# A minibinder against shikimate kinase from Sporomusaceae

A tyrosine on a helix of Sporomusaceae shikimate kinase lies at the heart of this site, among valine and leucine side chains and a rim of polar residues. The starting design, a 76-residue minibinder, meets it mainly through helix 2. All structures here are models, so every effect on binding is predicted rather than measured.

Target sequence: MKNIVLIGMPGSGKSSIGAMVSEKLKTTFLDIDHYIEVKEQKKIPELFLSGEAYFRQIESNAVKELYRENSLVIATGGGIVTRPENMVLLRETGIIFYIERPLPMILASSDLTTRPLLAEDNNKIYTLHQERKHLYENYCHFRIPNHGILEKAAEQIVTIIKESQ

Starting binder sequence: SVAESWRILQRLPPDLHRKVTIQLASFAFKLGRDAKGNDENDARIDAEFAAWLAGVAPQLTGEEVDAVRELYERFK

Co-folded model of the target and the binder:
């Protein structure tokens, strides 16, 4: 089975939806940020202390390790799309799903305090979205709305995967 | 220690090291999301971990098995 890769804004529900998808397909779920934290033995905010470019290189190294796997459900960080190299590799071995959640819903229901680019000013989410929306749209194979019913988004992904087999 | 456990696991062939690291990170996510403050969820995740470790243990030394267990317990 190809990898199932979830992209989208911080707080879009990638990890929750990805975990549901993996349960339904009986495969391994991996949050790439947790994979990085385990490997580096540091939290994401600590890695950003050495600069965003430093973190993006660690993130790209993780992509180079993971894209060779199969049958993983991978939730990615919101900025993974900012390096085209990441998306070339992830698309080679996986199907890319853009989890799209309205920004007001992200602000109302998400804990963004652990997201280095958003922690001090949650309203930066609008600027971040403006910068990234076209990347999510251009790299994805499928767009999956998330208006709060996570099961519905998870079932849409599972249906697409089963129809592609 | 956590650092020593990772040093021990660095001896694994690269593909096995990657697969073990993926599963440890997957379990770390489960422990942080589902098990916090709930003994029944902890027991369920522990059983899943034990089953997975039993399946991979034939490819590991005793020291490497102990390193994997130590890392898992530190995620709790």
């Amino acid at each position: 089975m190809k990898n199932i890769v979830l992209i989208g804004m911080p707080g879009s529900g990638k990890s929750s939806i990805g975990a549901m998808v993996s349960e339904k397909l009986k495969t391994t779920f991996l949050d790439i940020d947790h994979y990085i934290e385990v490997k580096e033995q540091k939290k994401i905010p600590e890695l950003f202390l050495s600069g965003e470019a430093y973190f993006r290189q660690i993130e790209s190294n993780a992509v180079k390790e993971l894209y060779r796997e199969n049958s993983l459900v991978i939730a990615t960080g919101g900025g993974i799309v900012t390096r085209p190299e990441n998306m070339v590799l992830l698309r080679e071995t996986g199907i890319i799903f853009y989890i799209e959640r309205p920004l007001p819903m992200i602000l109302a229901s998400s804990d963004l305090t652990t997201r280095p680019l958003l922690a001090e000013d949650n309203n930066k989410i609008y600027t971040l979205h403006q910068e990234r929306k076209h990347l999510y749209e251009n790299y994805c194979h499928f767009r999956i709305p998330n208006h709060g019913i996570l099961e519905k988004a998870a079932e849409q992904i599972v249906t697409i995967i089963k129809e592609s087999q | 220690s956590v650092a020593e456990s990772w040093r021990i696991l660095q001896r694994l062939p690269p593909d096995l090291h990657r697969k073990v690291t993926i599963q440890l990170a997957s379990f770390a996510f489960k422990l942080g999301r589902d098990a916090k403050g709930n003994d029944e969820n902890d027991a369920r995740i522990d059983a899943e971990f034990a089953a997975w470790l039993a399946g991979v243990a034939p490819q590991l030394t005793g020291e490497e098995v102990d390193a994997v267990r130590e890392l898992y317990e530190r995620f709790k």

Each trial makes substitutions in the parent, meaning the best binder so far, and is compared with it.

Trial 1. R to H at position 18, in helix 2, gives a poorer predicted binder. Histidine still rests against target E65 but loses the salt bridge to E69, probably because it is shorter than arginine and mostly uncharged.

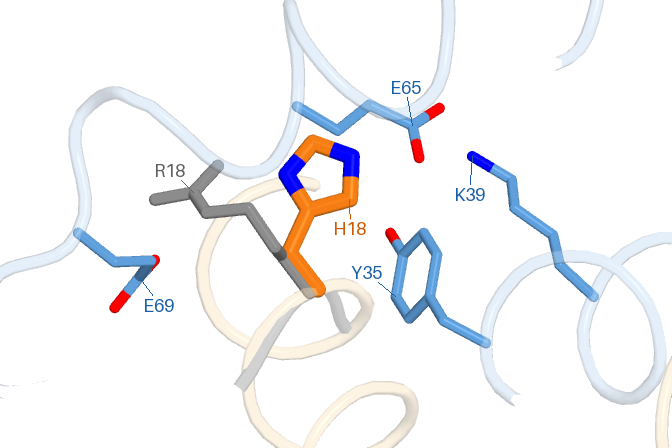
R to H at position 18, with the old side chain gray, the new one orange, and target Y35, K39, E65 and E69 blue. Only one of the repeated predictions is pictured each time, with dashes for its possible hydrogen bonds; a bond that most other predictions lack is treated as absent in the text.

Trial 2. T to Y at position 21, in helix 2, is predicted to weaken binding. Tyrosine keeps threonine's contacts with target Y35 and K39, reaches V38 and hydrogen-bonds to the K39 backbone. However, binder W6 leaves target Q41, and binder F29 trades target A19 for D31, suggesting that the ring unsettles the wider fit.

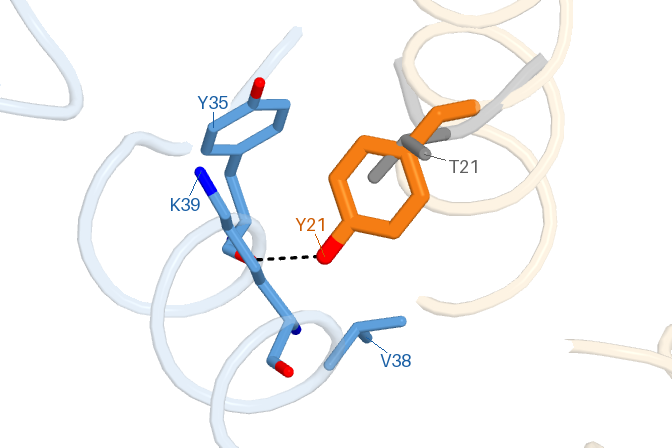
T to Y at position 21, with target Y35, V38 and K39.

Trial 3. With Q to M at position 23, in helix 2, the design is predicted to bind far better and becomes the parent. A hydrogen bond to target T28 gives way to a glancing contact. Binder W6 gains target K39, binder T21 gains target V38, and binder A25 shifts from target V38 to H34. The benefit may come from this resettling, since methionine's own contact explains little.

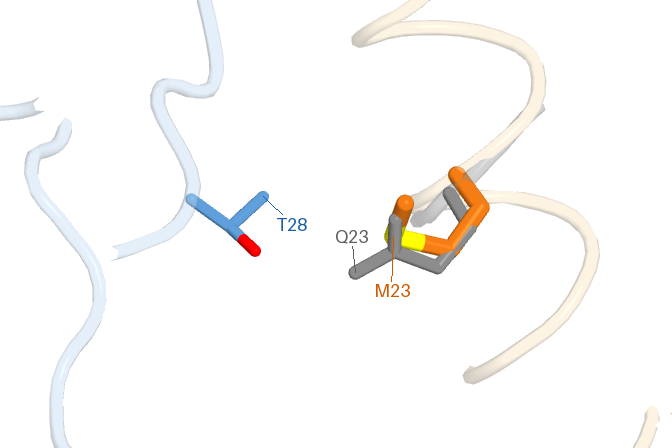
Q to M at position 23, with target T28.

Trial 4. V to N at position 2 together with A to Y at position 25 is far inferior by the score. In the parent, V2 in helix 1 only grazes target Q41, while A25 in helix 2 nestles against target H34 and Y35. The variant cannot be placed reliably on the target. Crowding by tyrosine is plausible, but neither substitution is tested alone.

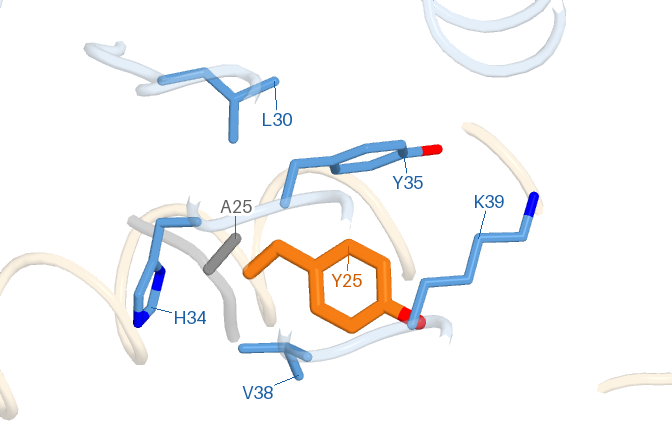
A to Y at position 25, with target H34, Y35 and V38.

Trial 5. A to S at position 25 plus R to L at position 33, both in helix 2, makes a much poorer predicted binder. Serine hydrogen-bonds to target H34 and the Y35 backbone and touches V38, while leucine gives up arginine's salt bridge to target E23. Binder W6, T21 and F29 each lose some packing, although F29 gains target D31. The new hydrogen bonds apparently do not compensate.

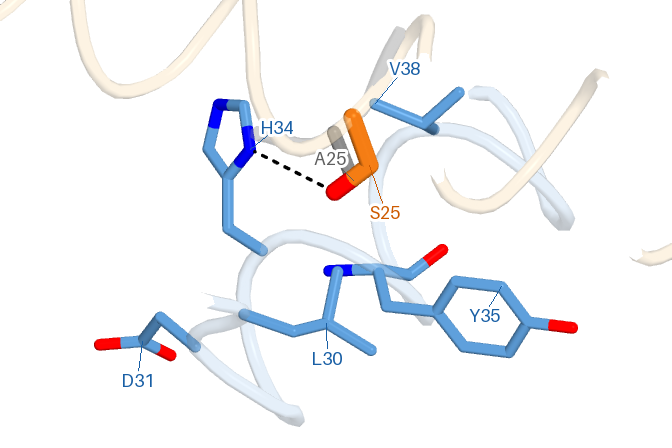
A to S at position 25, with target H34, Y35 and V38.

Trial 6. I to T at position 22 with A to G at position 25 is predicted to weaken binding greatly. The parent's I22, in helix 2, fits among target L30, Y35, L66, E69 and L72, a largely hydrophobic patch. No dependable bound model emerges for the variant. Both substitutions remove nonpolar surface and glycine can destabilize a helix, so either could be responsible.

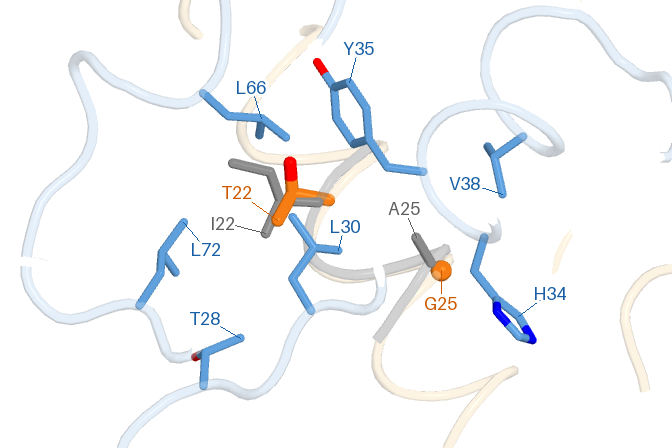
I to T at position 22 and A to G at position 25, overlaid on the parent's pose, with target L30, H34, Y35, L66 and L72.

Trial 7. After F to M at position 29, in helix 2, the design is predicted to bind far worse. Phenylalanine spans target S15, A19, F29 and H34, whereas methionine meets only D31 and H34. Binder T21, A25 and F75 also lose contacts, so the broad, rigid ring probably helps seat the whole binder.

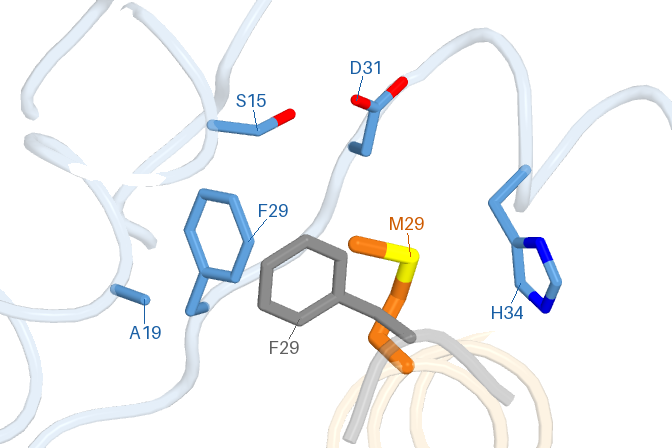
F to M at position 29, with target S15, A19, F29, D31 and H34.

Trial 8. R to L at position 18 combined with M to T at position 23 yields a far poorer predicted binder. Leucine lies against target Y35 and E69 but cannot form a salt bridge, and threonine makes no lasting contact. The packing gained in trial 3 disappears, which fits a role for methionine without isolating it.

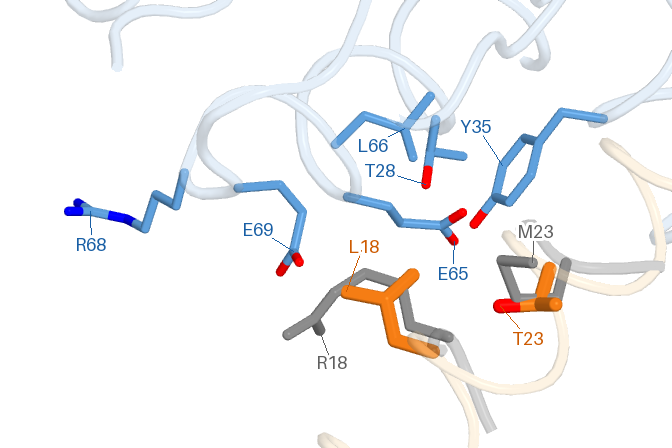
R to L at position 18 and M to T at position 23, with target T28, Y35, E65 and E69.

Trial 9. R to S at position 33 leaves predicted binding about the same, and the parent keeps arginine. Serine loses the salt bridge to target E23 and makes no steady contact instead. That bridge seems dispensable, which points toward position 25 as the problem in trial 5, though position 33 carries leucine there.

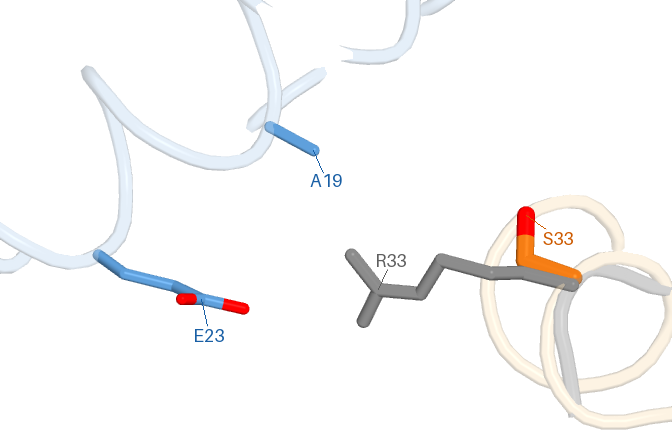
R to S at position 33, with target A19 and E23.

Trial 10. L to Q at position 71, in helix 4, is predicted to strengthen binding and is carried forward. Leucine only brushes target Q41, whereas glutamine hydrogen-bonds to it, and binder L24 now reaches target V38. An amide likely suits this polar neighbor better than a hydrocarbon does.

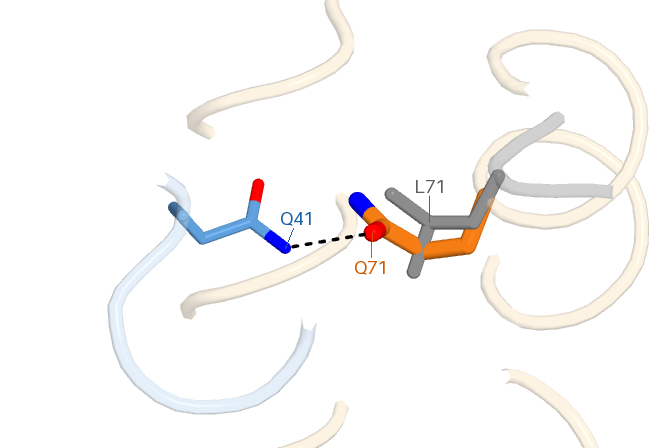
L to Q at position 71, with target Q41.

Trial 11. L to E at position 24 with F to L at position 75 is far inferior by the score. In the parent, both residues touch target V38, from helices 2 and 4 respectively. The variant's placement is too uncertain to assign contacts. A charge beside valine, the loss of the ring, or both may be to blame.

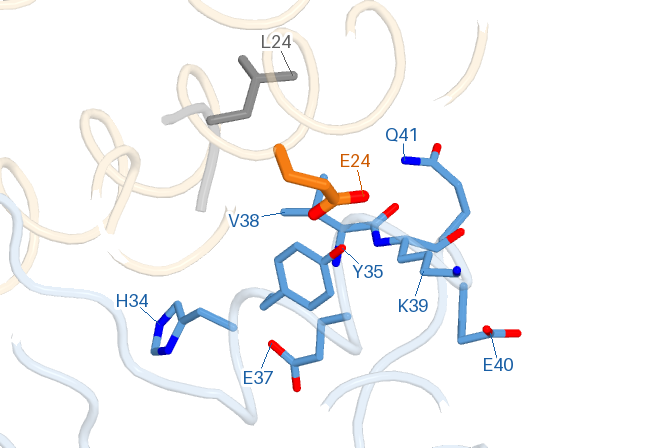
L to E at position 24, overlaid on the parent's pose, with target H34, E37, V38 and Q41.

Trial 12. R to Y at position 18 produces a poorer predicted binder. Tyrosine contacts target Y35, E65, L66 and E69, hydrogen-bonding to E69 and the E65 backbone. Yet the salt bridge is gone, and binder I22 loses target L30 and L72. As in trial 1, the acidic patch appears to prefer a positive charge.

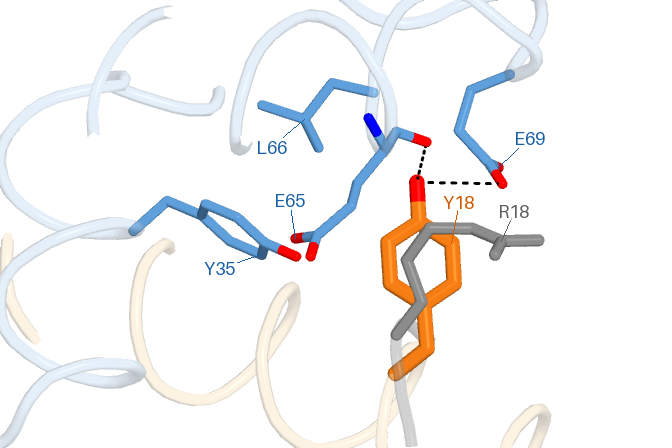
R to Y at position 18, with target Y35, E65, L66 and E69.

Trial 13. Q to L at position 71 plus F to I at position 75 is predicted to weaken binding. The hydrogen bond to target Q41 is lost, and isoleucine scarcely reaches target V38, where phenylalanine packs. Undoing trial 10 probably contributes, and isoleucine's share is uncertain.

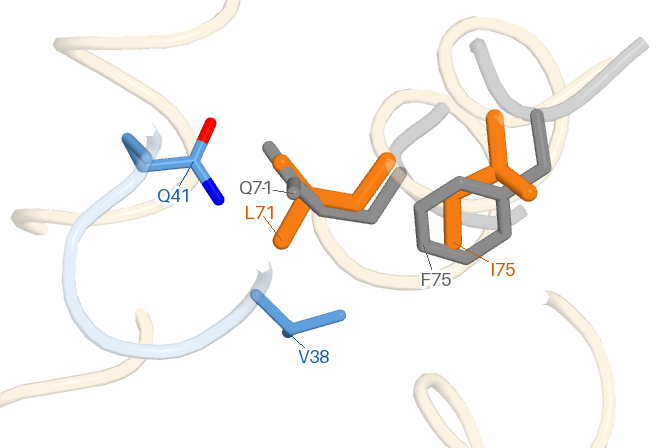
Q to L at position 71 and F to I at position 75, with target V38 and Q41.

Trial 14. With L to F at position 24, the design is predicted to bind worse. Both side chains lean on target V38, so the contacts do not explain the difference.

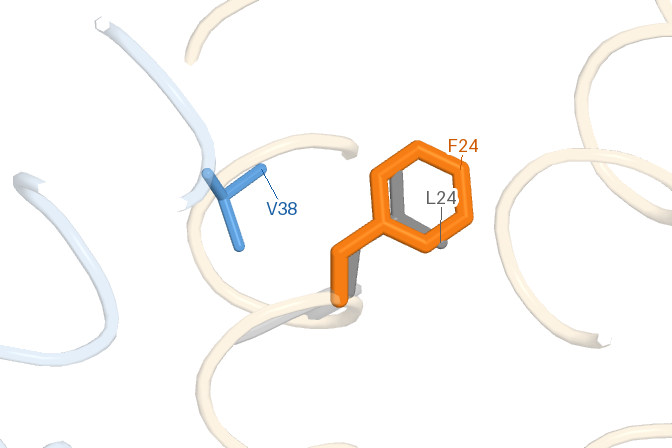
L to F at position 24, with target V38.

Trial 15. G to D at position 32 with N to A at position 41 gives a better predicted binder, and both are kept. Unlike glycine, the aspartate in helix 2 hydrogen-bonds to target H34. Binder position 41, in helix 3, has no stable target contact before or after. Target E69 also gains packing from binder R18 and a salt bridge from binder K19. These contacts or alanine's preference for helices could help, but the effects are not separated.

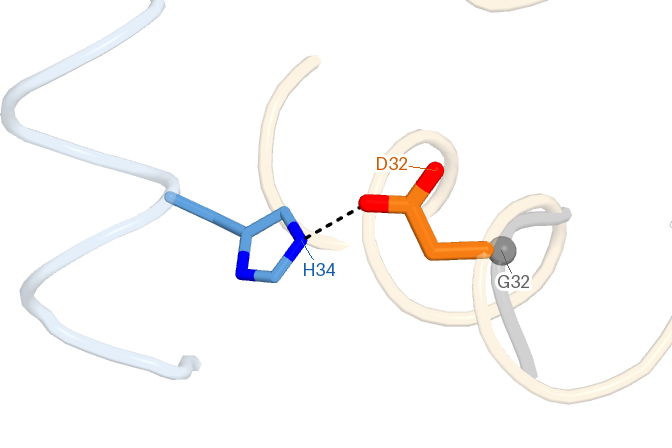
G to D at position 32, with target H34.

Trial 16. T to W at position 21 is predicted to weaken binding sharply. Tryptophan keeps target V38 and K39 but loses Y35. Binder W6 parts from target V38 and K39, binder K19 loses its salt bridge, and binder R18 approaches the like-charged target R68. As with tyrosine, bulk here seems to displace other contacts.

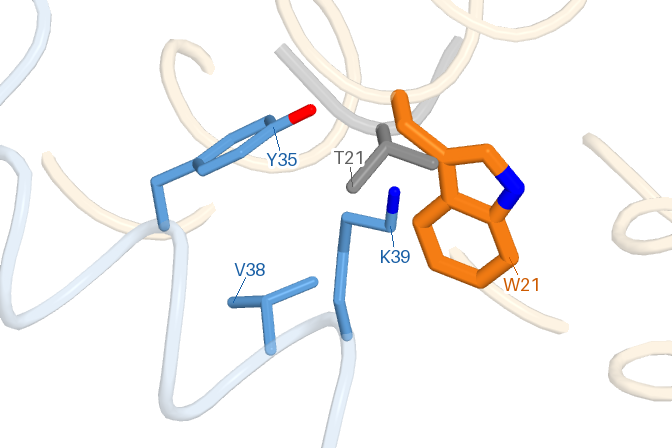
T to W at position 21, with target Y35, V38 and K39.

The best design overall comes from trial 15 and is predicted to bind far better than the start, with a confidently modeled interface. It carries Q to M at position 23, G to D at position 32, N to A at position 41 and L to Q at position 71.

Final binder sequence: SVAESWRILQRLPPDLHRKVTIMLASFAFKLDRDAKGNDEADARIDAEFAAWLAGVAPQLTGEEVDAVREQYERFK

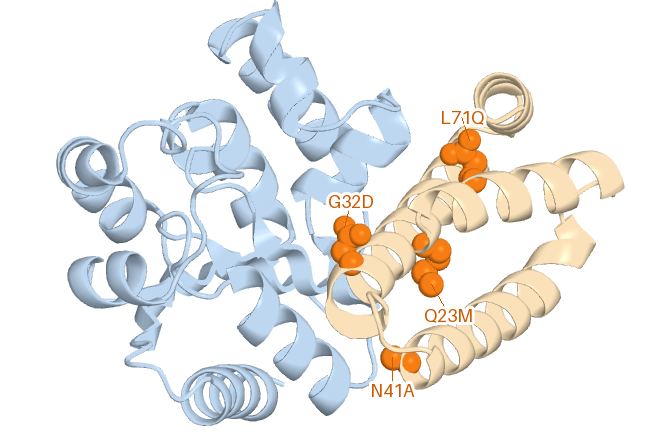
The final complex, with the target pale blue, the binder pale orange, and side chains that differ from the start as orange spheres.

Against this target, the predictions favor a largely nonpolar face on helix 2: an aromatic ring at position 29 for target S15, A19, F29 and H34, and compact threonine at 21 beside target Y35, V38 and K39. Methionine is favored at 23 despite little direct contact, and leucine at 24. Paired substitutions suggest, less firmly, keeping isoleucine at 22 in the leucine-rich patch, small alanine at 25 and phenylalanine at 75 against target V38, which binder W6 also touches.

Around that face, they favor arginine at 18 for target E69, glutamine at 71 for target Q41, and possibly aspartate at 32 for target H34, while position 33 tolerates serine. They disfavor large rings at 21 or 24, loss of the ring at 29 or the charge at 18, and new hydrogen bonds that come at the expense of existing packing.